Interviewer: The target is a DUF1844 domain-containing protein, with this sequence: MPEKTPDERAMIEELERELERLKVSDLLVQTLYTISSLGYRRLDAETRDLEQARLAIEALRALAPVLHGSVPETLLRDLNQVTANMQLAYAKAVSESVGDTSDTKATDADASGDDASS

The starting minibinder is: MPDYSQLFILQPSEDTVLIVYIHDDKALVYSNDPNFLENLDEYFAIIMAYIDFVFEPPPTMPPTFRRFFRRQRRRYRRLLRRHLRRLRRLR

This is the structural model for those sequences.
Amino acid sequence: MPEKTPDERAMIEELERELERLKVSDLLVQTLYTISSLGYRRLDAETRDLEQARLAIEALRALAPVLHGSVPETLLRDLNQVTANMQLAYAKAVSESVGDTSDTKATDADASGDDASS
Amino acid sequence: MPDYSQLFILQPSEDTVLIVYIHDDKALVYSNDPNFLENLDEYFAIIMAYIDFVFEPPPTMPPTFRRFFRRQRRRYRRLLRRHLRRLRRLR
Repeated sequence: MPEKTPDERAMIEELERELERLKVSDLLVQTLYTISSLGYRRLDAETRDLEQARLAIEALRALAPVLHGSVPETLLRDLNQVTANMQLAYAKAVSESVGDTSDTKATDADASGDDASS
Repeated sequence: MPDYSQLFILQPSEDTVLIVYIHDDKALVYSNDPNFLENLDEYFAIIMAYIDFVFEPPPTMPPTFRRFFRRQRRRYRRLLRRHLRRLRRLR
């Protein structure tokens, strides 16, 4: 095992100190942001993988509530908005892969242009 | 969005782990590879590719999130290049 120089030892000790300050909420926030980016990528037509997109959505829905009380409420609101947008994009992508526009539900109540606020 | 402590764990091979920690203006990289300093350029290329991949915002992402991801990509790359320079001086 190679000997560590004093400078290497100091850097390892610095890393250890920073890791001791690491919060689970920080890891969860970063993980959820990464999952949202990857999930959106799997909804794009060019790199589509709907199984992975569904998994990303499920992870966001299951884990984001765990942050309640640990992060600013605006962050949770943003994560919920991203998740809702991903769910809409997912439903649209699933409809496109089936090739059937005659869903037994209307293409959402939104087909009437009502209150979607878009 | 607030800037949070970030921890990325990458496994470039079955036996090799890279831990990337970013907080405020500091980046630190750890590896269980005893030859980490000898393999710095390879490992940092892997880390940079991961950062570019995760923070390349797809067009369907809401605009405020896309701008956030681009800003974080620039920040993370800058901090990681600074850390790489520190590690190169230890070789």

Designer: The structures and binding changes both reflect a computed assessment of each mutant, not measurements.

Interviewer: Does L37Y, in the binder's first helix, give the target a stronger partner than the starting design?

Designer: No, an equivalent one is predicted. L37 rests against target E8, whereas tyrosine finds no lasting contact. Elsewhere, binder K26 settles against target E14, and binder T60 loses its hydrogen bond to target D44. These shifts seem to matter little on balance, and leucine stays.

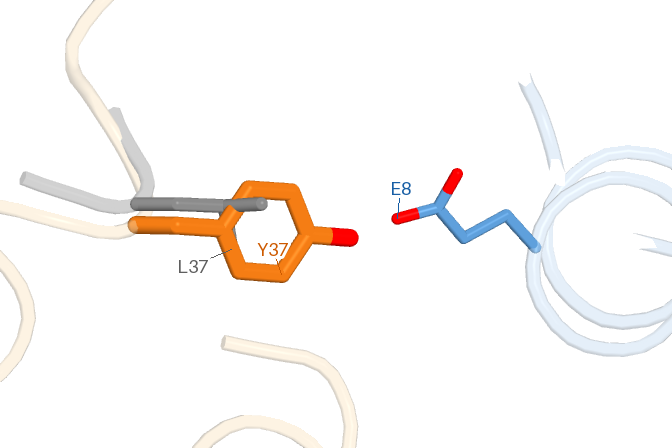
L37Y beside target E8, with the old side chain in gray, the new one in orange and the target residue in blue. The close-ups each come from a single predicted structure, whose polar contacts are dashed; the description keeps to bonds found in a majority of the models.

Interviewer: How would you sort L90R, near the end of the binder's second helix: stronger binder, weaker binder or no change?

Designer: No predicted change. Leucine lies against target D7 and M11, and arginine only grazes them, forming no salt bridge with the aspartate. Binder F65 also picks up target Y33. Close packing at position 90 appears dispensable, and the replacement is not kept.

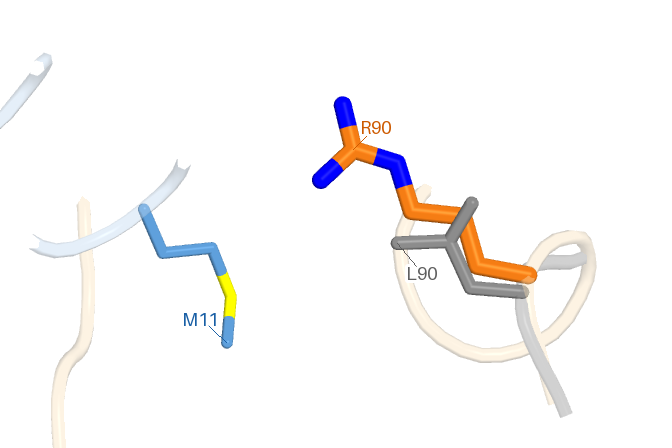
L90R near target M11, with the old binder overlaid on the new pose.

Interviewer: Is T64F, in the same helix, better, worse or the same for binding?

Designer: Better, by prediction. Threonine has no consistent contact, while phenylalanine reaches Q81 and V82 on a target helix, probably burying nonpolar surface that the shorter side chain leaves exposed. Nearby, binder P59 meets target D44 and binder T60 hydrogen-bonds to the backbone of target Y40, although the binder's strands lose some packing. This mutant becomes the best design so far.

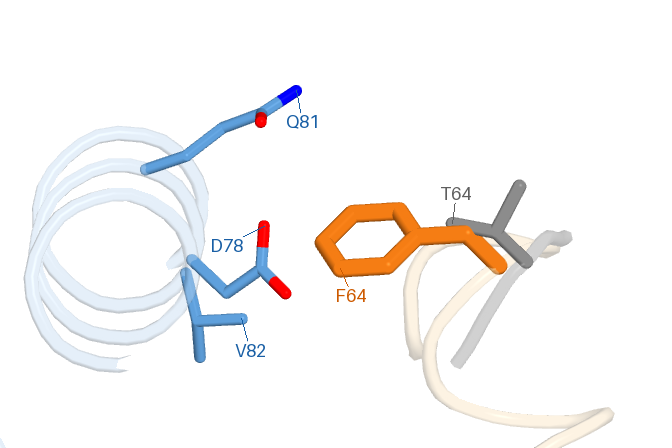
T64F with target D78, Q81 and V82.

Interviewer: Does L28D, in the binder's third strand, make a stronger partner than the best design so far?

Designer: No, a far weaker one is predicted. Leucine sits against target E14 and L15. The mutant cannot be placed reliably on the target, so its contacts are unknown. Aspartate plausibly removes nonpolar cover from L15 while bringing a negative charge beside E14. Leucine stays.

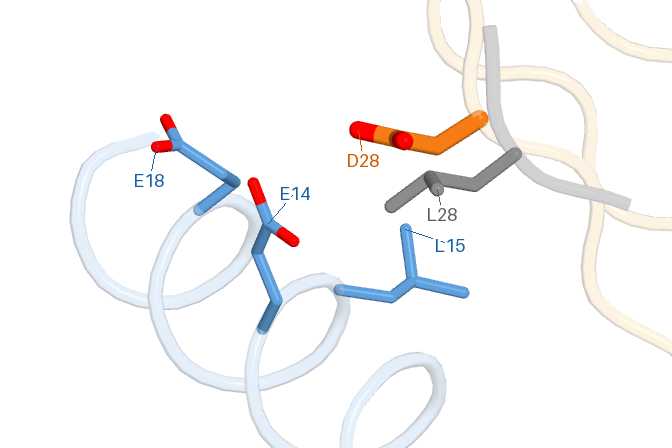
L28D with target E14, L15 and E18.

Interviewer: Where does Y21F, in the binder's second strand, belong: stronger, weaker or unchanged?

Designer: Among the predicted weaker binders. Tyrosine touches target L15 and E18 and hydrogen-bonds to E18. Phenylalanine still meets E18 and trades L15 for target L22, but it has no hydroxyl to make that bond. The hydroxyl probably helps hold the ring in place, and tyrosine is retained.

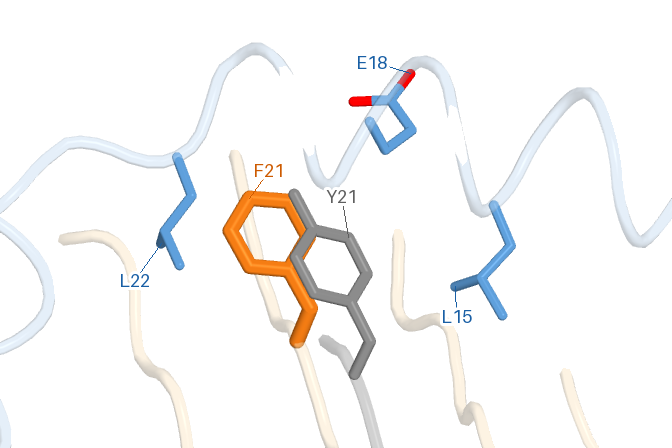
Y21F with target L15, E18 and L22.

Interviewer: Is F64K better, worse or the same as the best design so far?

Designer: Predicted binding is worse. Lysine forms a salt bridge with target D78 but gives up the ring's packing against target Q81 and V82. Binder T60 also loses its bond to the target backbone, though some packing is gained elsewhere. An exposed charge pair competes with water, which may explain why it cannot substitute for the ring. F64 stays.

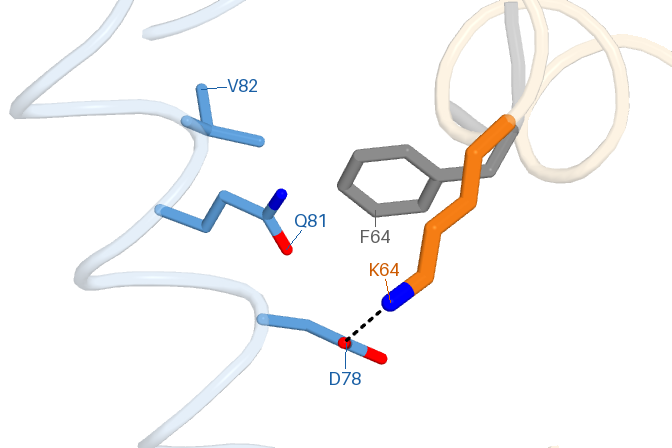
F64K with target D78, Q81 and V82.

Interviewer: Does M61V, in the loop between the binder's helices, give the target a stronger partner?

Designer: No, the modelled partner is weaker. Methionine spans target S37 and Y40, while valine reaches only Y40. Binder P59 also leaves target D44, and binder T60 loses its bond to the Y40 backbone. The long, flexible methionine seems to seat this loop better than a short, branched residue, so it remains.

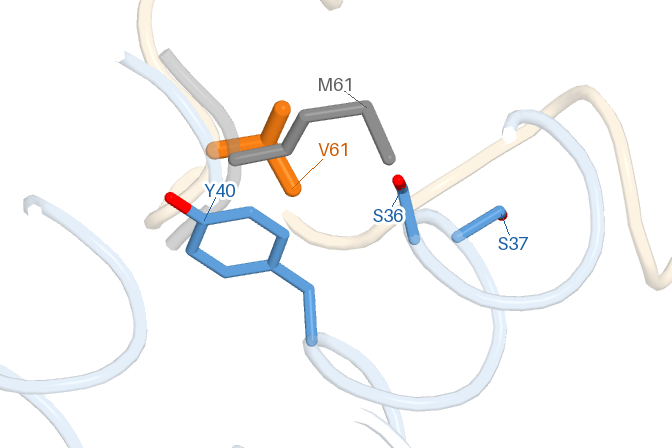
M61V with target S36, S37 and Y40.

Interviewer: How would you classify Y4P, in the binder's opening loop: stronger, weaker or no change?

Designer: No change is expected. Tyrosine lies across target D26, V29, V71 and L75, and proline keeps only V29. The contacts do not explain why losing so much packing costs nothing evident. With no advantage from proline, tyrosine stays.

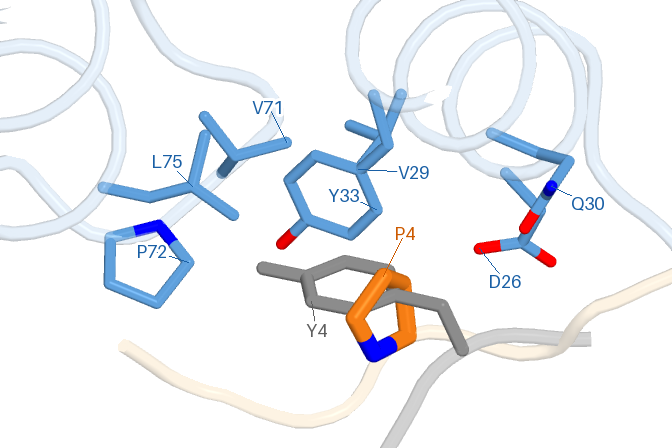
Y4P with target D26, V29, Q30, Y33, V71, P72 and L75.

Interviewer: Is F65V, in the binder's second helix, better, worse or the same?

Designer: Worse, as computed. Phenylalanine bridges target S36 and V82, whereas valine touches V82 alone. Binder Q6 loses target Q30, and the loop contacts of binder P59 and T60 with target D44 and Y40 disappear too. Valine is nonpolar but apparently too small to fill this space, so F65 is kept.

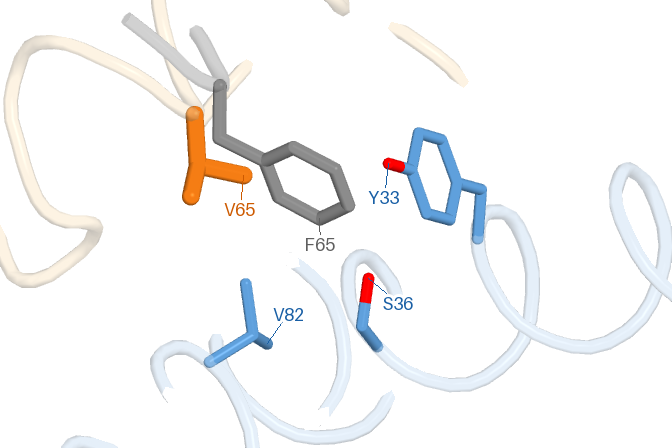
F65V with target Y33, S36 and V82.

Interviewer: Does F65E, at the same position, make a stronger partner than the best design so far?

Designer: No, a much weaker one is predicted. The ring that meets target S36 and V82 is gone, and no dependable bound arrangement emerges. My inference is that valine preserves some nonpolar packing, while glutamate puts a charge where burial is costly, with the acidic target D78 nearby. Phenylalanine stays.

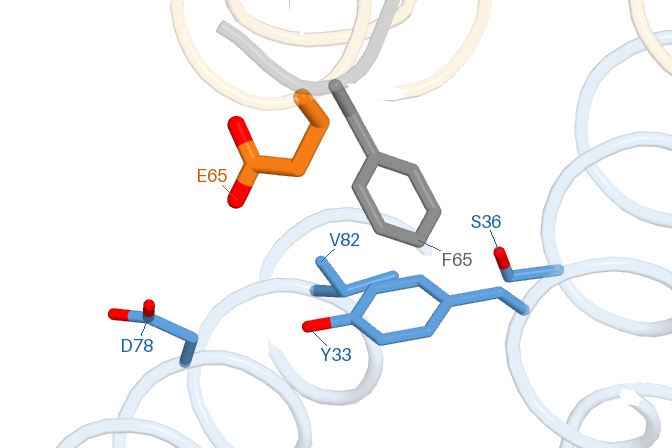
F65E with target Y33, S36, D78 and V82.

Interviewer: Which bin does F64P go in: stronger binder, weaker binder or no change?

Designer: Weaker binder, by prediction. Proline makes no lasting contact, so the packing against target Q81 and V82 is lost. It could also disturb the helix, but a simpler reading fits threonine, lysine and proline alike: none supplies the ring's packing. F64 is retained.

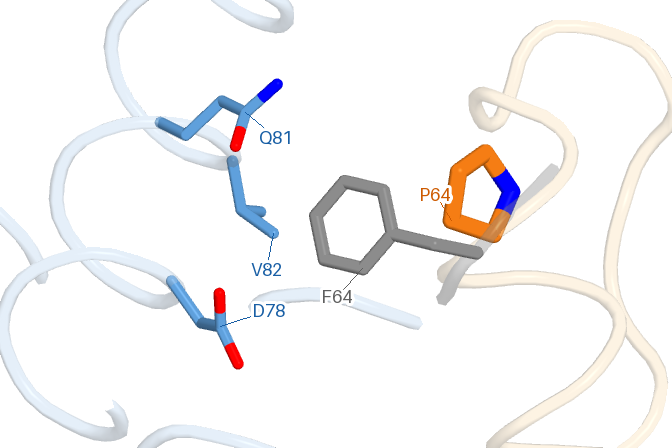
F64P with target D78, Q81 and V82.

Interviewer: Is S5P, just before the binder's first strand, better, worse or the same?

Designer: Predicted binding is far better. Serine touches target D26. Proline keeps that contact and adds target L22, which binder L7 now meets again as well. Proline's ring offers nonpolar surface to the leucine and restricts the backbone, so it may both improve packing and hold the loop in a suitable shape. S5P joins T64F in the best design so far.

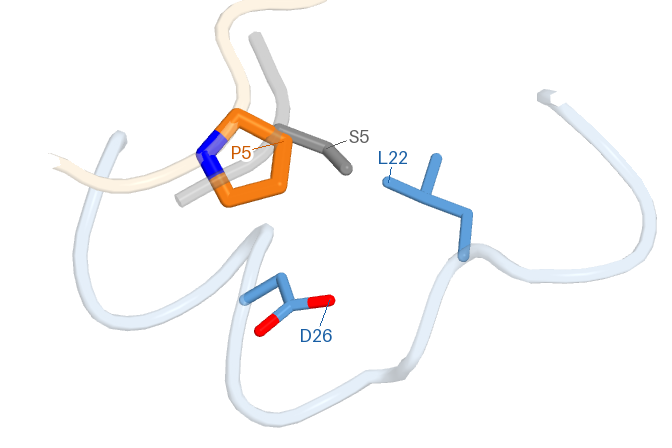
S5P with target L22 and D26.

Interviewer: Does P58N, in the loop between the binder's helices, give the target a stronger partner than that design?

Designer: Yes, a stronger one is predicted. Proline rests against target Y40 and R41, while asparagine keeps Y40 and hydrogen-bonds to target D44. Binder E56 gains a salt bridge with target R41, and binder T60 leans on Y40, although binder P59, M61 and P62 each give up some packing. The amide probably suits this polar patch, and the loop's rearrangement may contribute. P58N is carried forward.

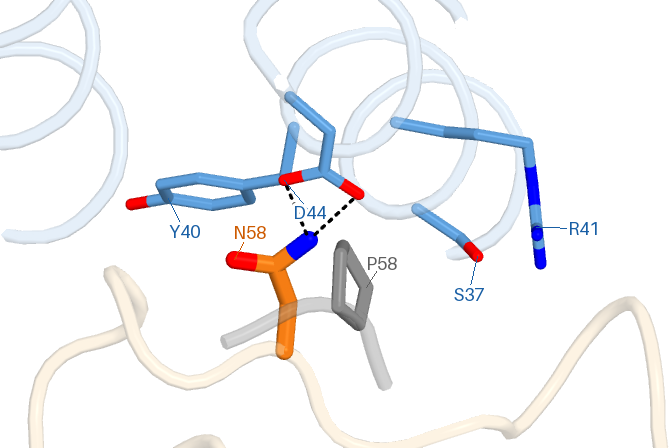
P58N with target S37, Y40, R41 and D44.

Interviewer: How does E56K, in the same loop, sort: stronger, weaker or unchanged?

Designer: Unchanged, as modelled. Glutamate's salt bridge with target R41 gives way to a lysine close to that same positive charge. Repulsion would ordinarily be a concern, so the contacts do not account for the result. Water may screen the charges here. E56 stays.

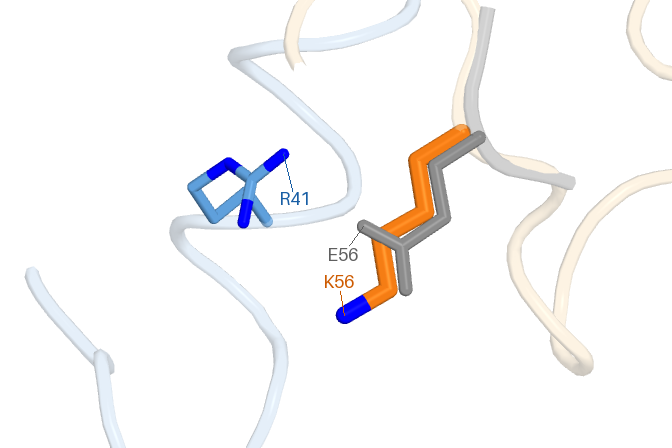
E56K with target R41.

Interviewer: Is Y4L, back in the binder's opening loop, better, worse or the same?

Designer: About the same in predicted binding. In this design tyrosine touches target V29, V71 and L75. Leucine keeps V29 and turns toward target Q30 and Y33, while binder P5 loses target L22. Taken with Y4P, this suggests that position 4 tolerates quite different shapes. Tyrosine remains.

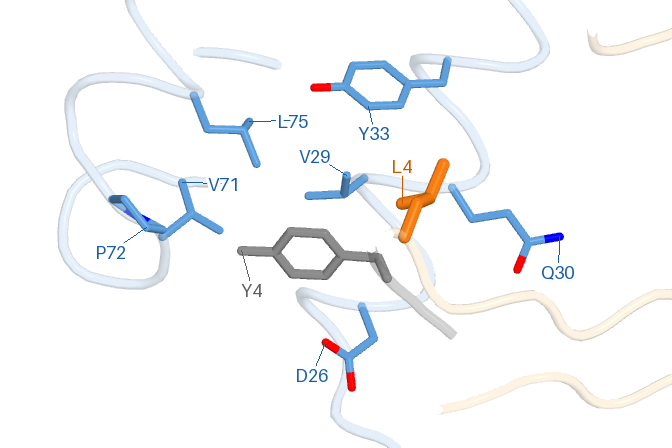
Y4L with target D26, V29, Q30, Y33, V71, P72 and L75.

Interviewer: Does K26H, in the binder's third strand, make a stronger partner?

Designer: No, a comparable one is expected. Lysine forms salt bridges with target E14 and E18, and the shorter, mostly neutral histidine only brushes them. As at binder position 56, the charge pairing appears to add little net benefit. The replacement is not kept.

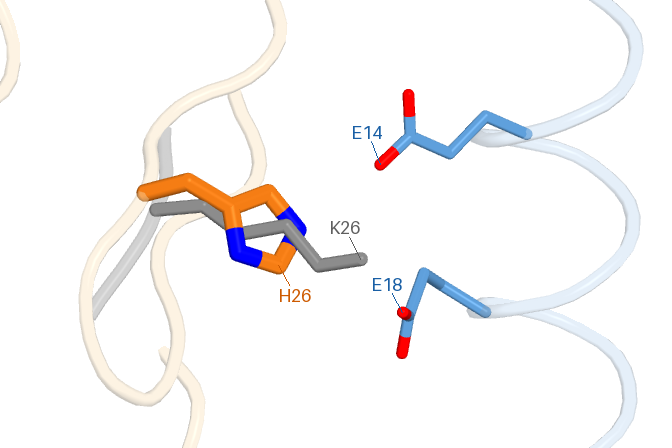
K26H with target E14 and E18.

Interviewer: Which design is best overall?

Designer: The one carrying S5P+P58N+T64F. It is predicted to bind far better than the start, and its interface is modelled with confidence. Its sequence is: MPDYPQLFILQPSEDTVLIVYIHDDKALVYSNDPNFLENLDEYFAIIMAYIDFVFEPNPTMPPFFRRFFRRQRRRYRRLLRRHLRRLRRLR

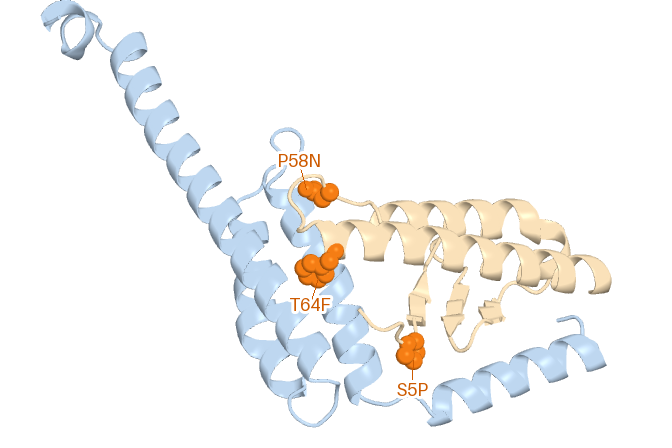
The whole final complex, with the target in pale blue, the binder in pale orange and the side chains of S5P+P58N+T64F as orange spheres.

Interviewer: What does this target want from a binder?

Designer: The predictions favor large nonpolar rings at binder positions 64 and 65, covering target V82 along with Q81 and S36. On the binder's strands, they favor leucine at 28 against target E14 and L15, and tyrosine at 21 with its hydroxyl bonded to target E18. In the binder's loops, they favor proline at 5 beside target L22 and D26, asparagine at 58 donating a hydrogen bond to target D44, and methionine over valine at 61 against target Y40.

They argue most strongly against acidic residues at binder positions 28 and 65. They also disfavor shrinking 61 or 65, removing the hydroxyl at 21, or exchanging the ring at 64 for lysine or proline. Binder positions 4, 26, 37, 56 and 90 tolerate the replacements tried. Overall, predicted binding here appears to depend more on well-fitted nonpolar packing and well-placed hydrogen bonds than on salt bridges.